Engineer: The target is a type II toxin-antitoxin system HicA family toxin from an unclassified Dyadobacter.

Target sequence: MIVPSDLTGKELLKLCSRHFGYEKTRQVGSHIRATTTINGQHHITIPDHKPIKTNTLRGIVKDIAEHFGKDPKYISEVLFG

Starting nanobody, numbered sequentially along the chain: QVQLQESGGGLVQAGGSLRLSCAASGRLESDYGLGWFRQAPGKEREFVATVLLIIDLPVYADFVKGRFTLSRDNAKNMVYLQMNSLKPEDTAVYYCGALPVSRLSEGGITADYWGQGTQVTVSS

Folding the sequences together gives this model.
């Protein structure tokens, strides 16, 4: 799937919150833990980097897609499209 | 700007079925959920079911346990709640509500738009 190469961790958090209801629950060092209760409880970890490495970003998108039962390509289009 | 109008409530015996309808007029942003909440006498309003508009995904409260099915007619801007295997504890005023997805995850029961409510009464 195609993901942005210049996205920051904080920008990803905003997108995940807006579209899928993830909210920051804590931060440990450079790692943001965010949780949604939509479609069940699910946690993701977002590196607070400027930018996020693209392979890490693809992994987060796949994790979100699995939780919502959607194709990762569709989730990436919702988030970045 | 957005108006919601419910219909389909009534009196039904335990084990019976009802179908609630919600007509939405106006335009909701794609980051909204549109669905159903309920409030029994003396209790707080609680989430029942909503569709996440951006990904067309119905989500349900745990107590629903497959008894209720949410569906959508995009052409008519309608959302339906098919309620089967009704129990006396399902007795409540049912509200159609529309709220941002982010507020739903925060456990929010505050919607930007509410309908007037429709009474569902399930007798034993």
């Amino acid at each position: 799937m195609i993901v942005p190469s210049d996205l920051t961790g904080k920008e990803l958090l905003k997108l995940c919150s807006r579209h899928f209801g993830y909210e920051k629950t804590r931060q440990v060092g450079s790692h943001i833990r965010a949780t949604t209760t939509i479609n069940g409880q699910h946690h993701i970890t977002i590196p607070d980097h400027k930018p996020i490495k693209t392979n890490t970003l693809r992994g987060i998108v796949k994790d979100i897609a699995e939780h919502f039962g959607k194709d990762p390509k569709y989730i990436s289009e919702v988030l970045f499209g | 700007q957005v108006q919601l109008q419910e219909s389909g409530g009534g009196l039904v015996q335990a084990g019976g079925s009802l179908r609630l309808s919600c007509a939405a007029s106006g335009r909701l942003e794609s980051d909204y959920g549109l669905g159903w909440f309920r409030q029994a006498p003396g209790k707080e309003r609680e989430f029942v079911a909503t569709v996440l508009l951006i990904i067309d995904l119905p989500v349900y409260a745990d107590f629903v346990k497959g008894r209720f099915t949410l569906s959508r007619d995009n052409a008519k801007n309608m959302v339906y709640l098919q309620m089967n295997s009704l129990k006396p504890e399902d007795t409540a005023v049912y509200y159609c509500g529309a709220l941002p997805v982010s507020r739903l995850s925060e456990g929010g029961i505050t919607a930007d738009y509410w309908g007037q409510g429709t009474q569902v009464t399930v007798s034993s």

Analyst: All structures and binding outcomes here are computational estimates, and none has been measured.

Engineer: Say we put V101A into the binder. Gain, loss, or no real change in binding?

Analyst: A large predicted loss. V101, in CDR3, rests against the target's F20, and with alanine no reliable complex emerges. Removing two methyl groups probably leaves too little nonpolar surface to meet that ring.

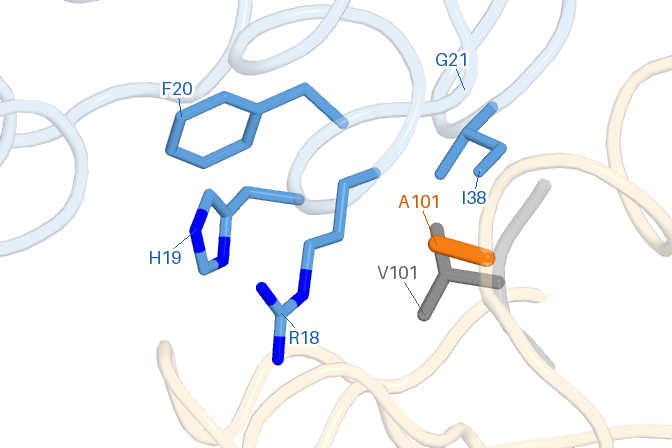
V101A near target F20 and I38, with the old side chain gray, the new one orange and target residues blue. The close-ups each come from a single predicted structure, whose polar contacts are dashed; the discussion ignores those that don't recur across predictions.

Engineer: What's the verdict on V101K?

Analyst: Strongly unfavourable in the prediction, again without a trustworthy pose. Lysine offers length, but it likely brings a charge that is costly to bury beside the target's F20.

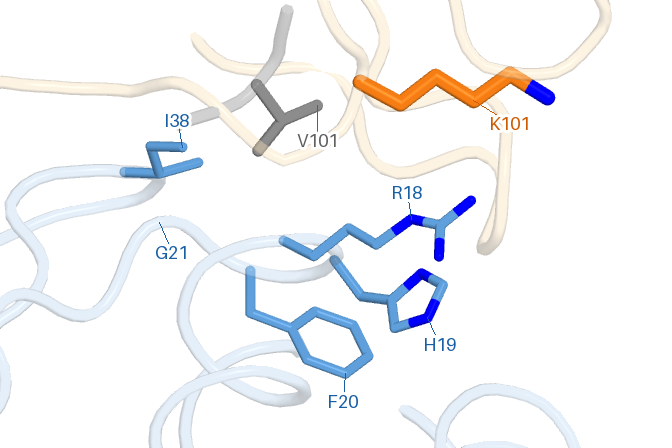
V101K laid onto the earlier design's pose, near target F20 and I38.

Engineer: True or false: relative to the starting design, I55T would favour binding.

Analyst: False; predicted binding is far weaker, and the binder cannot be placed with confidence. In CDR2, I55 nestles among the target's F20, F68, K70 and Y74. Threonine is smaller and more polar, plausibly a poor match for three aromatic rings.

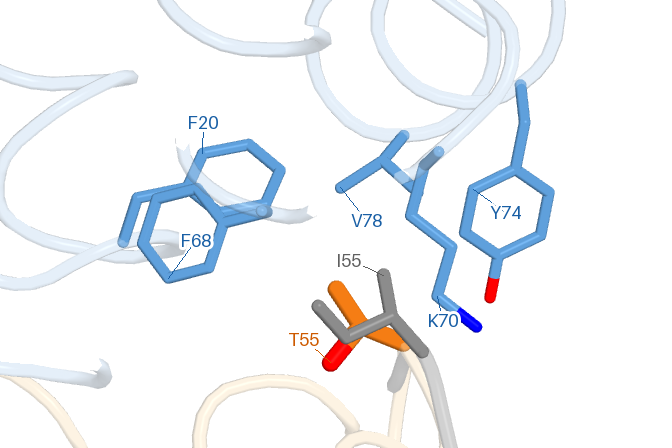
I55T among target F20, F68, K70 and Y74.

Engineer: Suppose we make D31N/L52Y. Gain, loss or no change?

Analyst: A large computed loss, with no dependable pose. D31, in CDR1, has a salt bridge to target R18 and a hydrogen bond to H19, while L52, in CDR2, touches target I38. Losing the charge or adding a bulky ring could be responsible; this variant can't separate them.

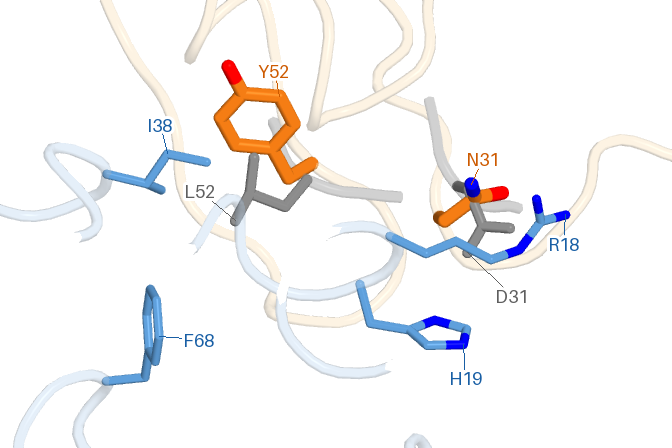
D31N/L52Y with target R18, H19, I38 and F68.

Engineer: What's the verdict on D31N/S105A?

Analyst: Favourable: predicted binding improves, and this becomes the current lead. N31 still lies against target R18, without the salt bridge or the bond to H19. In CDR3, A105 gives up serine's hydrogen bonds to target G21, T36 and T37, but keeps its backbone bond to T37 and its packing against G21 and I38. The binder's V101 now reaches I38 too.

Closer nonpolar packing may outweigh the lost polar bonds, though neither mutation earns the credit alone. Since D31N is tolerated here, L52Y looks the likelier problem in the previous variant.

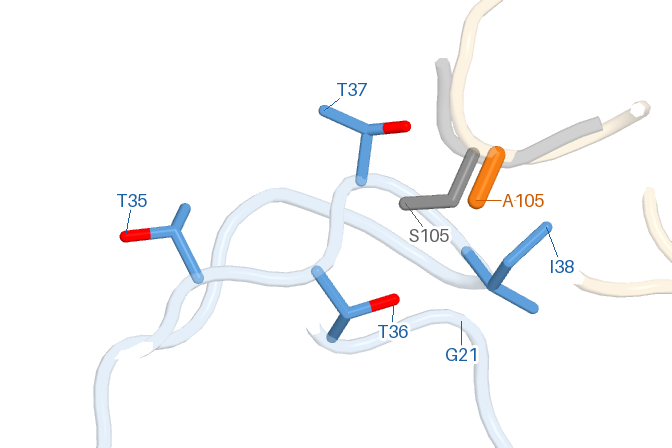
S105A beside target G21, T36, T37 and I38.

Engineer: True or false: I55L would improve on the current lead.

Analyst: False; predicted binding is about the same, so I55 stays. Leucine meets the same four target residues and keeps the backbone hydrogen bond to K70, although the binder's V101 slips off I38. Hydrophobic bulk seems to matter more here than exact branching.

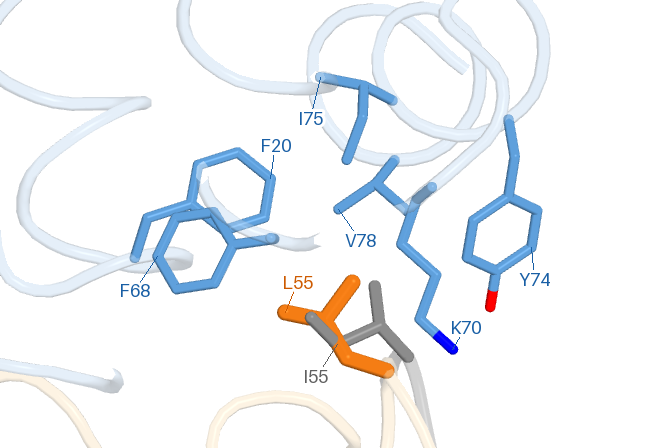
I55L among target F20, F68, K70 and Y74.

Engineer: Say we introduce S102R/E106L in CDR3. Gain, loss or no change?

Analyst: A predicted gain, and both mutations join the lead. S102 only grazes the target, whereas arginine hydrogen-bonds to its S17 and forms a salt bridge with its E23. The binder's E106 puts a negative charge near that same glutamate; leucine keeps the contact without the repulsion. Both changes suit an acidic patch, though their shares are unresolved.

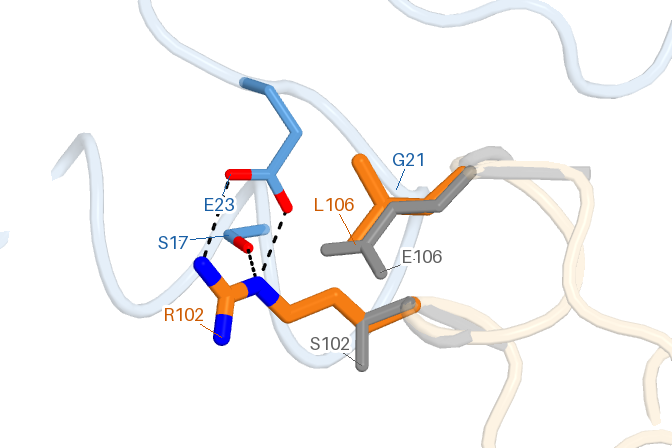
S102R/E106L with target S17, G21 and E23.

Engineer: What's the verdict on N31P/R102L?

Analyst: Strongly unfavourable as modelled, with no credible complex. Leucine cannot reproduce arginine's bonds to target S17 and E23, and proline may distort CDR1 where it meets target R18. Either could contribute.

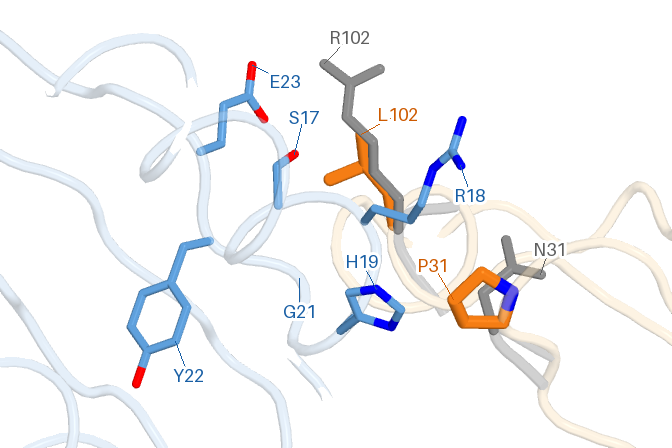
N31P/R102L near target S17, R18 and E23.

Engineer: True or false: L52F would favour binding over the current lead.

Analyst: False; it is expected to weaken binding greatly. Phenylalanine still touches target I38, but the binder's V59 loses target N39 and its L104 loses I38. The ring probably crowds its neighbours out of place, consistent with the suspicion about L52Y.

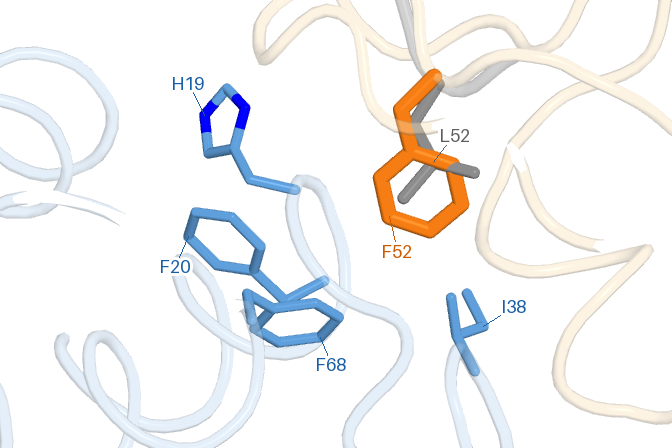
L52F with target H19, F20, I38 and F68.

Engineer: And N31L/L52V: gain, loss or no change?

Analyst: A large predicted loss, with no reliable pose to inspect. Valine may be too short to reach target I38, and leucine removes a polar group beside target R18. The pairing leaves the cause open.

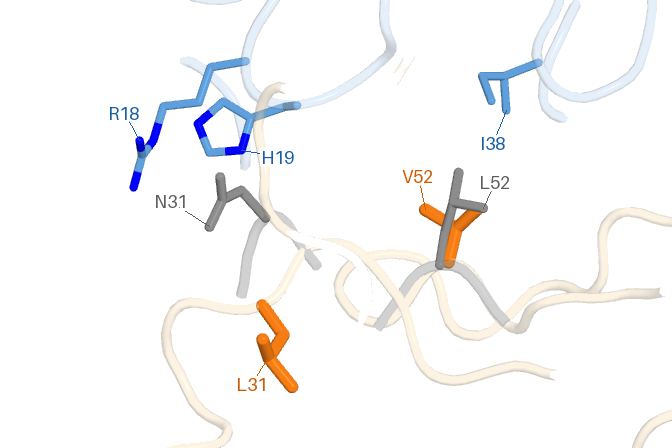
N31L/L52V laid onto the earlier design's pose, near target R18, H19 and I38.

Engineer: What's the verdict on R102Y?

Analyst: Unfavourable, with weaker predicted binding. Tyrosine merely brushes target S17 and G21, and both the hydrogen bond and the salt bridge to E23 disappear. This single mutation shows that arginine contributes in its own right, and that bulk is no substitute.

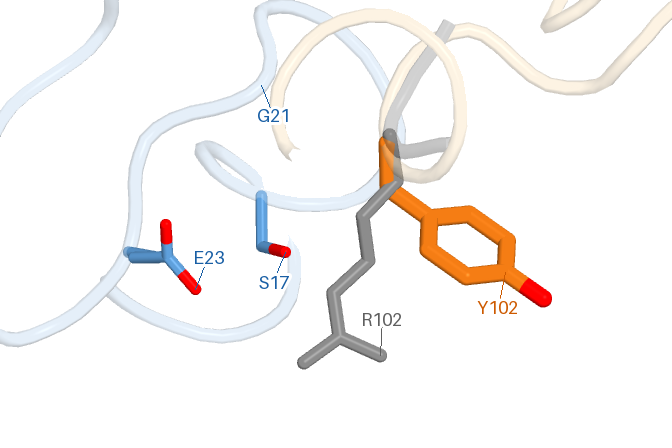
R102Y with target S17, G21 and E23.

Engineer: True or false: V101T/A105G would favour binding.

Analyst: False; computed binding is much weaker. Threonine retains target F20 but loses I38. Glycine keeps the backbone bond to target T37 but no longer packs against G21 or I38. The lead's salt bridge from binder E29 to target R18 also goes. Both mutations strip nonpolar contact from I38, which may explain the drop.

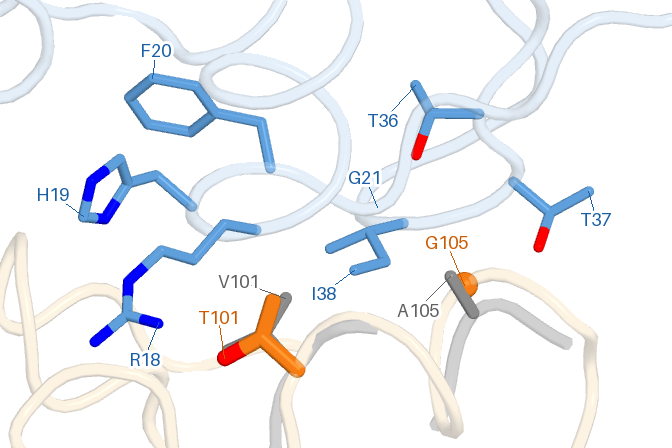
V101T/A105G near target F20, G21, T37 and I38.

Engineer: Say we make R102T. Gain, loss or no change?

Analyst: A predicted loss. Threonine makes only glancing contact with target S17, R18 and E23, and the binder's E29 again loses its salt bridge. A short hydroxyl side chain apparently cannot replace arginine's reach and charge.

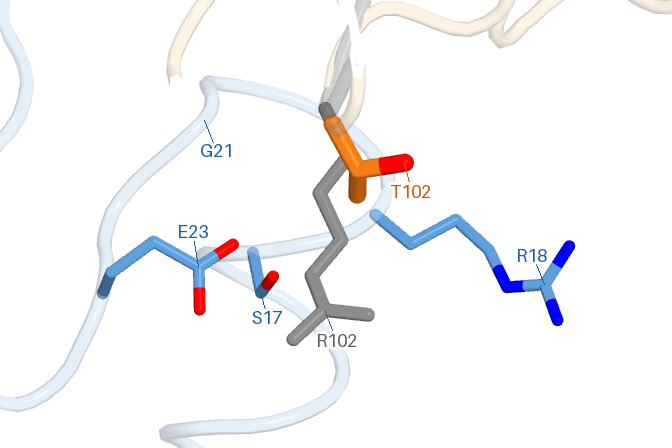
R102T with target S17, R18, G21 and E23.

Engineer: What's the verdict on G33A?

Analyst: Favourable: modelled binding improves, and A33 is carried forward. Neither residue at this CDR1 position makes steady contact with the target, so the contacts don't explain it. Alanine might restrain the loop or fill space within the binder, but that is conjecture.

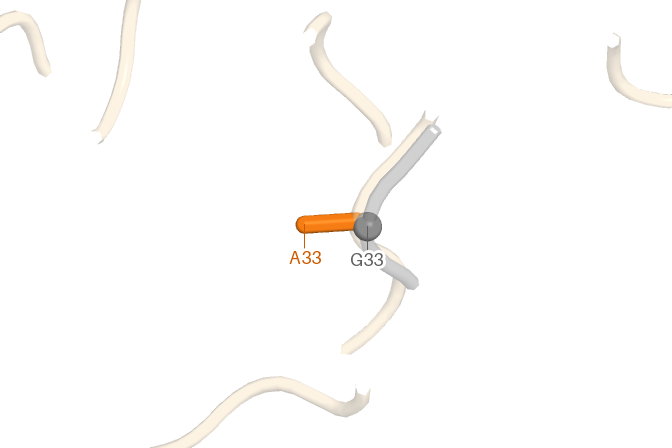
G33A, with no target residue close enough to be drawn.

Engineer: True or false: N31D/T110D would improve on the current lead.

Analyst: False; predicted binding is essentially unchanged, and the lead stands. D31 restores a salt bridge to target R18 while the binder's E29 loses its own, so one may simply replace the other. Position 110, in CDR3, has no lasting target contact before or after.

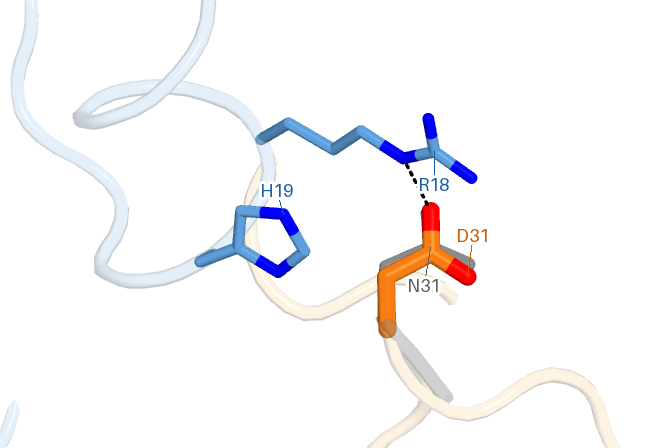
N31D beside target R18 and H19.

Engineer: Suppose we make L57Y/R102S. Gain, loss or no change?

Analyst: A large predicted loss. In CDR2, tyrosine keeps leucine's contacts with target N39, F68 and K70 and adds a hydrogen bond to N39. But serine forfeits arginine's bonds to target S17 and E23, and the binder's L104 comes away from I38. Losing arginine probably accounts for part of this; tyrosine's own effect is uncertain.

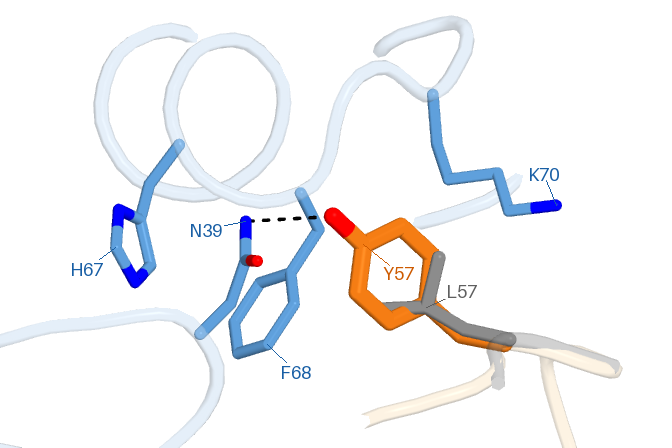
L57Y with target N39, H67, F68 and K70.

Engineer: What's the verdict on N31W/V101Q?

Analyst: Strongly unfavourable by prediction, with no convincing pose. Glutamine puts a polar amide where valine meets target F20 and I38, echoing the other losses at position 101. Tryptophan may also be too bulky beside target R18.

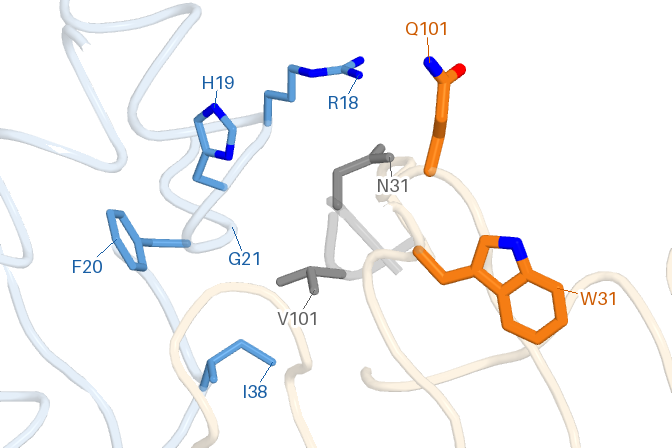
N31W/V101Q laid onto the earlier design's pose, near target R18, F20 and I38.

Engineer: True or false: L28I would favour binding.

Analyst: False; expected binding stays about level, and L28 remains. This CDR1 position has no steady target contact with either side chain. The neighbouring E29 loses its salt bridge to target R18, suggesting that this bridge is dispensable.

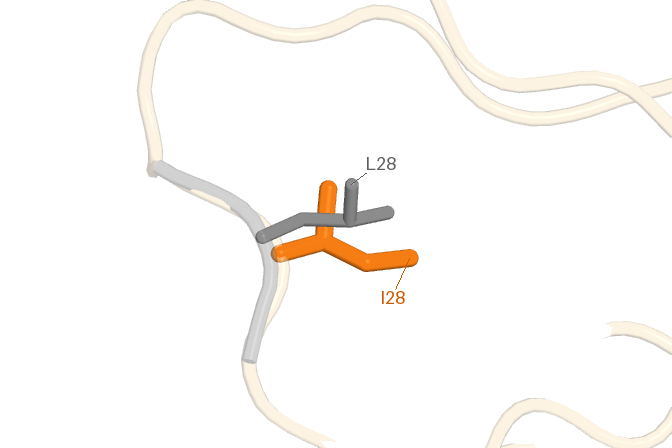
L28I, with no target residue near enough to be drawn.

Engineer: And I54K/L57Y: gain, loss or no change?

Analyst: A large computed loss, without a dependable complex. In CDR2, I54 leans on target V78 and makes a backbone hydrogen bond to Y74. Lysine would bring charge to that nonpolar contact, and tyrosine would add bulk near target F68. Neither is tested alone.

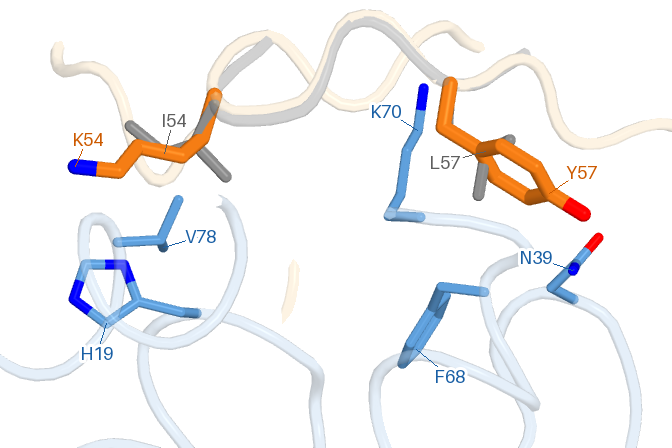
I54K/L57Y laid onto the earlier design's pose, near target N39, F68, K70 and V78.

Engineer: Which design comes out best overall?

Analyst: The one carrying D31N/G33A/S102R/S105A/E106L. Its modelled interface is confident, and it is predicted to bind far better than the start.

Final sequence: QVQLQESGGGLVQAGGSLRLSCAASGRLESNYALGWFRQAPGKEREFVATVLLIIDLPVYADFVKGRFTLSRDNAKNMVYLQMNSLKPEDTAVYYCGALPVRRLALGGITADYWGQGTQVTVSS

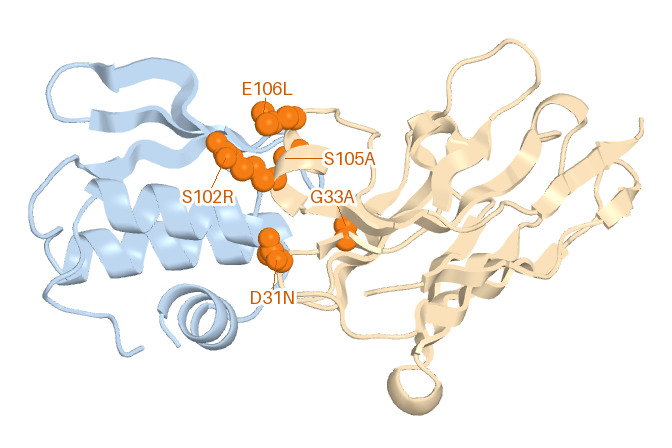
The final complex, with the target pale blue, the binder pale orange and side chains that differ from the start as orange spheres.

Engineer: What does this target want from a binder?

Analyst: The predictions favour a closely fitted aliphatic core. That means isoleucine or leucine at binder position 55 against target F20, F68 and Y74, valine at 101 between F20 and I38, and leucine at 52 against I38. Binder I54, L57, V59, L104 and A105 extend that surface, though their individual roles are less certain.

Near target E23, they favour arginine at binder position 102, together with an uncharged leucine at 106. Asparagine or aspartate appears acceptable at 31, where salt bridges to target R18 seem optional, and alanine is preferred at 33.

They argue against shrinking the core side chains or making them polar or charged, against an aromatic ring at 52, and against giving up R102.